# Designing a nanobody against the toxin RelE

A helix-borne leucine offered a hydrophobic foothold among charged and polar neighbours on the target, the addiction module toxin RelE from an Actinomycetes bacterium.

Target sequence: MNNVYLTAAAFDDLQLIHRKDPRISRLVLKKIIQISRGPRMGEALHGELVGFRKAVVGDNHWRIVWRVTTDSLGHEIVEIAEIWAIGARSNAQVYQEMRKRLASVADNPDLLPLSQLVELFEKKFRT

Starting nanobody sequence: QVQLVESGGGLVQAGGSLRLSCAASGFIFSKFTMYWYRQAPGKEREWVAAIDGEEGTQEYADSVKGRFTISRDNAKNTVYLQMNSLKPEDTAVYYCYVLDRRSYWGQGTQVTVSA

Residues are numbered sequentially along each chain, not by an antibody scheme. All structures and outcomes were computed from predicted interfaces, not measured.

That leucine, target Leu102, initially lay against binder Tyr35 in CDR1 and Tyr97 and Leu99 in CDR3. CDR1 also met a target strand at Thr69 and Thr70, while CDR2 and the framework covered the target loop from His46 to Val50. Each trial was compared with the reference, the best design up to that point.

1. Y35L+E59N+Y97F+R101I was predicted to bind far worse than the starting design. No reliable pose emerged. In the reference, binder Glu59 hydrogen-bonded to target His46 and the Gly47 backbone, both tyrosines touched target Leu102, and binder Arg101 lay against target Leu111. Shorter or less polar side chains may have disrupted these contacts, but no single substitution could be blamed.

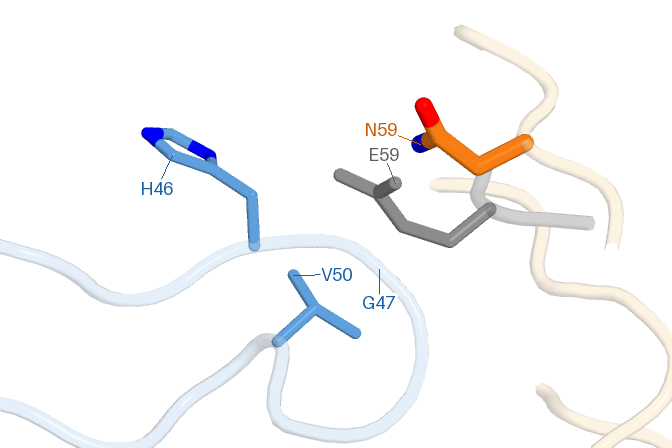
E59N is shown with the old side chain in gray, the new one in orange, and target His46, Gly47 and Val50 in blue. Throughout, dashed lines are the polar contacts of just the one model drawn; only those that persist from model to model count as bonds in the text.

2. S103N greatly increased predicted affinity and gave a new reference. Like serine, Asn103 in CDR3 hydrogen-bonded to the backbone of target Ser104, but it also bonded to and rested against target Asn108. Binder Trp105 gained its own bond to the Ser104 backbone. The longer amide, which both donates and accepts hydrogen bonds, probably bridged this loop better than a hydroxyl could.

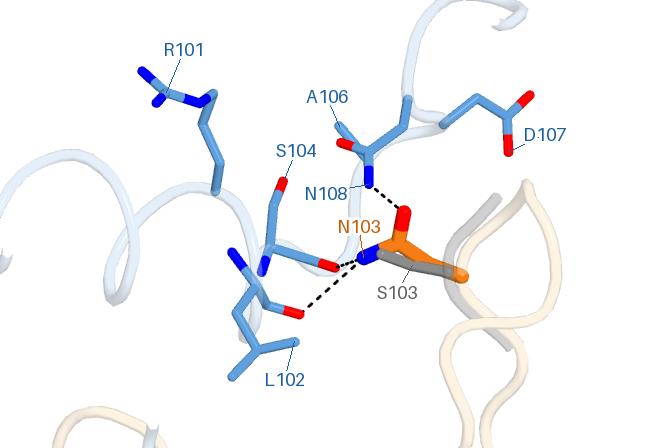
S103N is shown with target Arg101, Leu102, Ser104 and Asn108.

3. I28F was predicted to be neutral and was not kept. Ile28 in CDR1 only grazed the target segment from Thr70 to Gly74, whereas phenylalanine settled against Leu73 and Gly74. Elsewhere, binder Thr33 bonded to the backbone of target Val50, and binder Tyr97 reached target Ala103. The contacts did not explain why these additions brought no benefit.

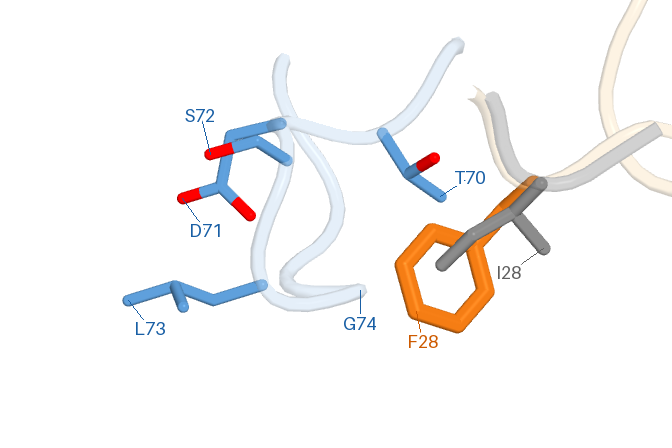
I28F is shown beside target Thr70 through Gly74.

4. Y97M was predicted to strengthen binding and was carried forward. Methionine gave up the tyrosine's hydrogen bond to the backbone of target Leu102 but still packed against that residue. Binder Asn103 gained a bond to the backbone of target Arg101, and binder Trp105 closed onto target Ser104 and Val105. A slimmer, flexible side chain may have let its neighbours sit closer to the end of the helix.

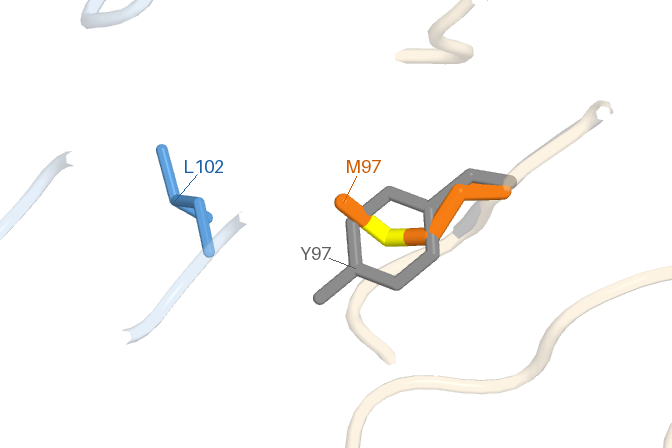
Y97M is shown beside target Leu102.

5. I28F, now in the Met97 background, left predicted affinity essentially unchanged, and the reference stood. The ring again met target Leu73 and Gly74, which isoleucine had only brushed, but binder Phe32 lost its contact with target Thr69. The gain and loss may have cancelled.

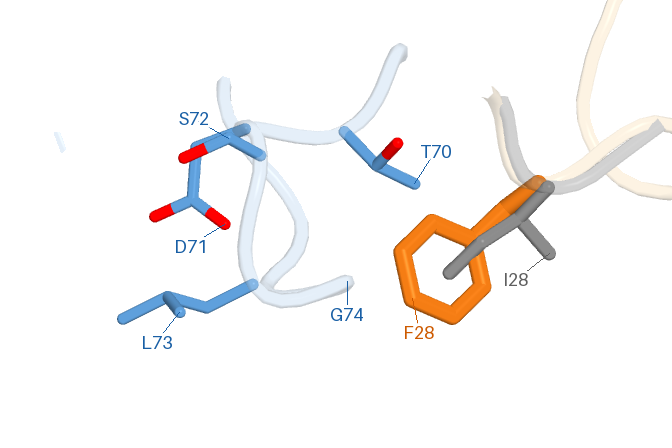
I28F appears with target Thr70, Asp71, Ser72, Leu73 and Gly74.

6. E54S made the nanobody far less likely to bind, by the model. Glu54 in CDR2 had formed a salt bridge with target Arg40, and the variant could not be placed with confidence. Serine is short and uncharged, so loss of the charge pair was a plausible cause.

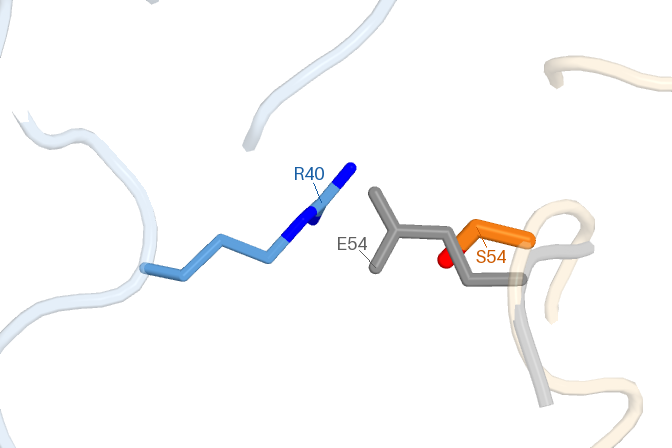
E54S is shown beside target Arg40.

7. N103D was predicted to be strongly deleterious. Binder Asn103 had hydrogen-bonded to target Asn108 and the backbones of target Arg101, Leu102 and Ser104, whereas aspartate yielded no dependable pose. Although similar in shape, an aspartate side chain cannot normally donate hydrogen bonds. Its negative charge probably also suited the backbone carbonyls at the end of a helix poorly.

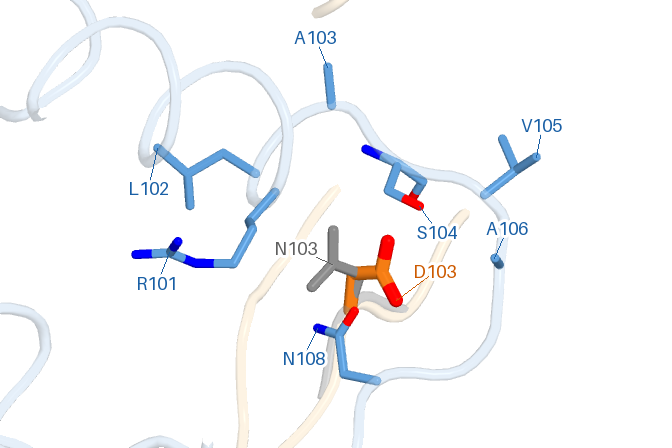
N103D is laid onto the earlier design's pose, with target Arg101 through Ala106 and Asn108.

8. I28D decreased predicted affinity. The isoleucine's glancing contact with target Thr70 through Gly74 gave way to no consistent contact at all, although binder Asp52 newly touched target Val50. A carboxylate may have been unwelcome near the target's acidic Asp71 and hydrophobic Leu73, where both nonpolar side chains had been tolerated.

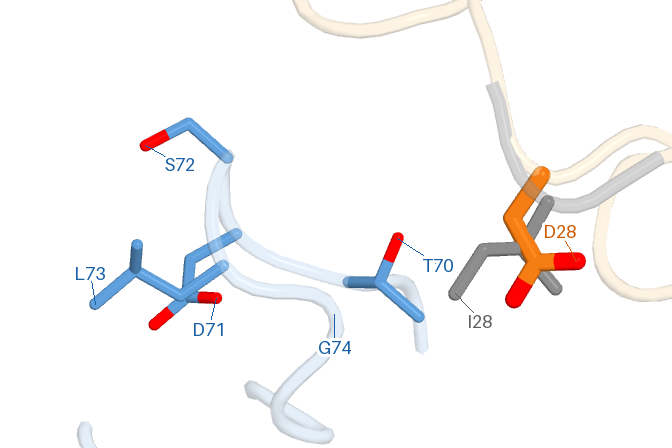
I28D is shown beside target Thr70 through Gly74.

9. Y35K+A50L+L99F+R102H was predicted to weaken binding severely. The variant had no convincing pose. In the reference, binder Tyr35 and Leu99 packed against target Leu102, and Leu99 also met target Arg67, while binder Ala50 and Arg102 made only marginal contacts. A charge and a bulkier ring beside the target leucine may have spoiled the packing, though their effects were not separated.

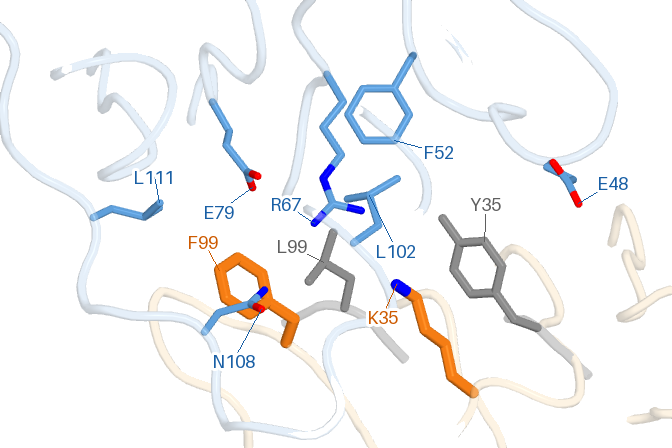
L99F and Y35K are shown with target residues including Glu48, Phe52, Arg67 and Leu102.

10. With K31M+E54V+M97Y+N103T, predicted affinity fell sharply. The new contacts could not be assigned. The set altered binder Lys31, which had leaned on target Thr70, removed the charge facing target Arg40, and replaced both residues adopted earlier near target Leu102. Any of these changes could have contributed.

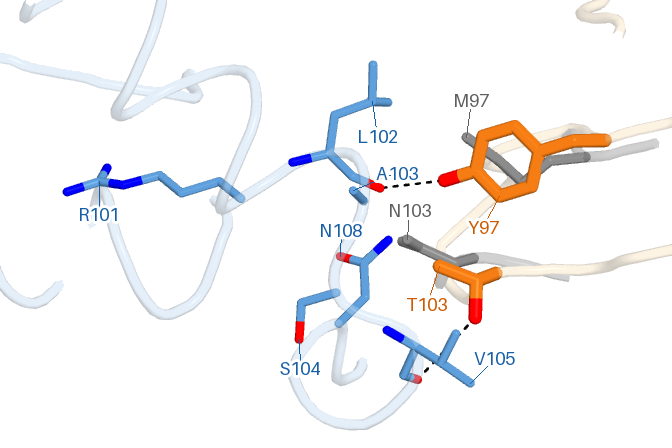
N103T and M97Y appear with target Arg101 through Val105 and Asn108.

11. F32Y+T33S+D100P+N103Y was much less likely to bind, by the model. No trustworthy complex was obtained. Binder Phe32 had rested on target Thr69, while binder Thr33 and Asp100 scarcely reached the target. Tyrosine may have been too large to reproduce the hydrogen bonds of binder Asn103, and proline may have distorted CDR3.

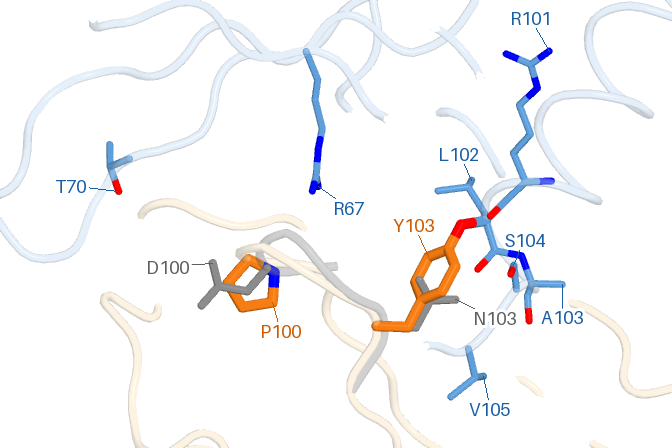
N103Y and D100P are shown with target Arg67, Thr70 and Arg101 through Val105.

12. F32V+L99N+R101G+R102K was predicted to bind far worse. Its pose was uncertain, but binder Phe32, Leu99 and Arg101 had covered target Thr69, Leu102 and Leu111, respectively. Smaller or more polar replacements probably removed useful packing surface, which even arginine can supply through its long aliphatic stem.

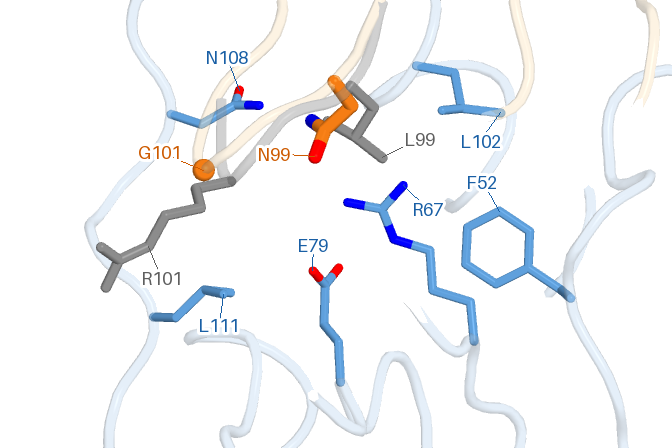
L99N and R101G are laid onto the earlier design's pose, near target Arg67, Leu102, Asn108 and Leu111.

13. F32L+E59D+L99E+R102Q caused a large decrease in predicted affinity. With no reliable pose, only the old contacts offered clues. Glutamate at binder position 99 would put a charge against target Leu102, a cost that nearby target Arg67 might not offset. Aspartate kept the charge of binder Glu59 but may have fallen short of target His46 and Gly47.

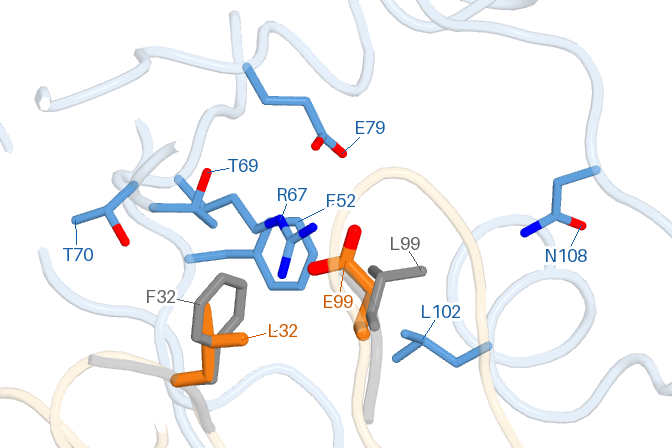
L99E and F32L are laid onto the earlier design's pose, near target Arg67, Thr69, Thr70 and Leu102.

14. T57L+E59I+R101Q+R102N was predicted to be highly deleterious. The model found no credible placement. Binder Thr57 and Glu59 had both touched target Val50, and isoleucine could not replace the glutamate's hydrogen bonds to that loop. Shortening binder Arg101 beside target Leu111 may have added to the loss.

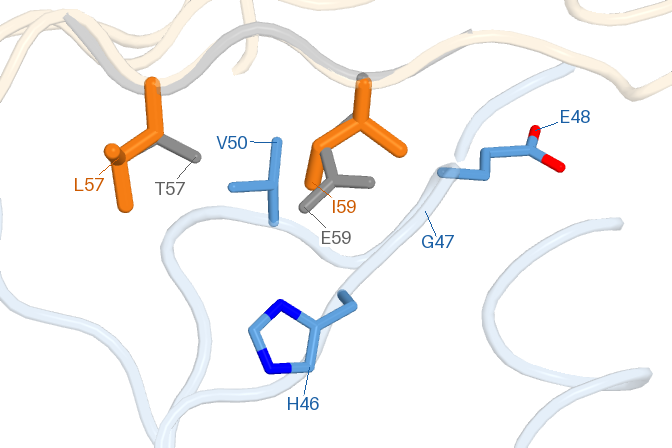
E59I and T57L are laid onto the earlier design's pose, with target His46, Gly47, Glu48 and Val50.

15. E54A was predicted to weaken binding greatly. Like serine, alanine removed the carboxylate paired with target Arg40 and left the pose unresolved. The agreement between these single substitutions suggested that the salt bridge helped anchor the nanobody.

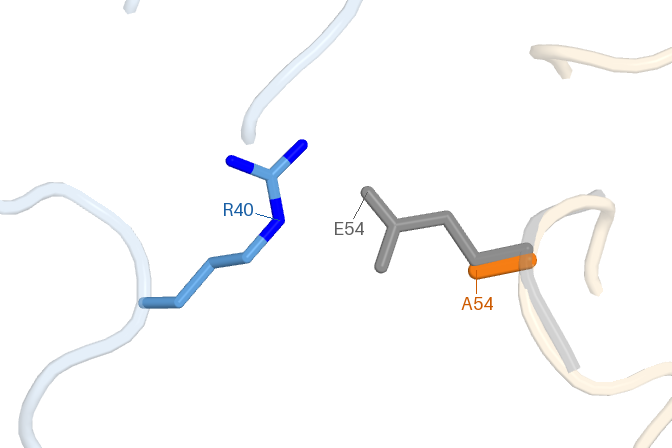
E54A is shown beside target Arg40.

16. I28F+F32Y+D100E+R102N was predicted to bind better and became the reference. Binder Phe28 packed against target Thr70, Leu73 and Gly74, while Tyr32 kept the ring contact with target Thr69 and added hydrogen bonds to Thr70. In CDR3, marginal contacts became definite: the Glu100 backbone bonded to target Arg67, and Asn102 met target Asp107 and bonded to the Asn108 backbone. Binder Lys31 also gained a salt bridge with target Glu76, and binder Thr33 and Asp52 engaged target Val50. No substitution could take sole credit. I28F had been neutral alone, and F32Y and R102N had appeared in unfavorable sets, showing that a combination's outcome need not apply to each member.

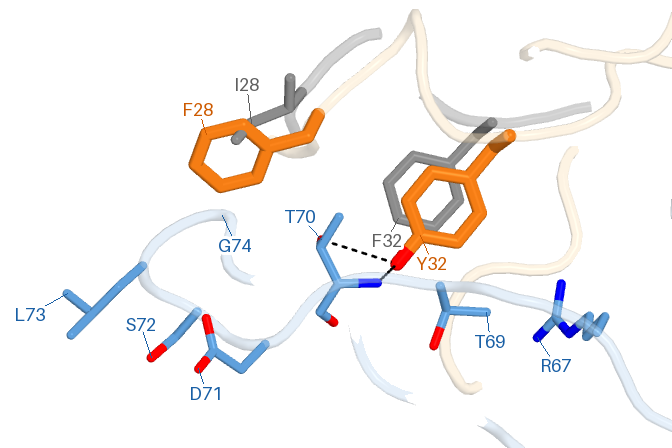
I28F and F32Y are shown with target Arg67 and Thr69 through Gly74.

The best design overall carried I28F+F32Y+Y97M+D100E+R102N+S103N. It had a confidently modelled interface and was predicted to bind far better than the starting nanobody.

Final sequence: QVQLVESGGGLVQAGGSLRLSCAASGFFFSKYTMYWYRQAPGKEREWVAAIDGEEGTQEYADSVKGRFTISRDNAKNTVYLQMNSLKPEDTAVYYCMVLERNNYWGQGTQVTVSA

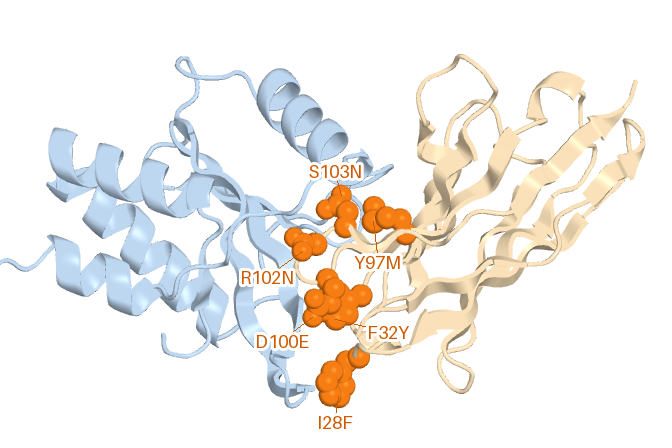
The final complex is shown with the target in pale blue, the binder in pale orange, and side chains that differ from the start as orange spheres.

Taken together, the predictions favored a binder that surrounded target Leu102 with nonpolar surface and hydrogen-bonded to the loop that followed it. The clearest preferences in the binder were a neutral amide at 103, methionine over tyrosine at 97, and glutamate at 54 facing target Arg40. Binder Tyr35, Glu59 and Leu99 also appeared worth preserving, although they were changed only in combinations. Binder Phe28, Tyr32, Glu100 and Asn102 were favored as a group. The predictions argued against aspartate at binder position 28 or 103, small uncharged residues at 54, and replacing several established contact residues at once.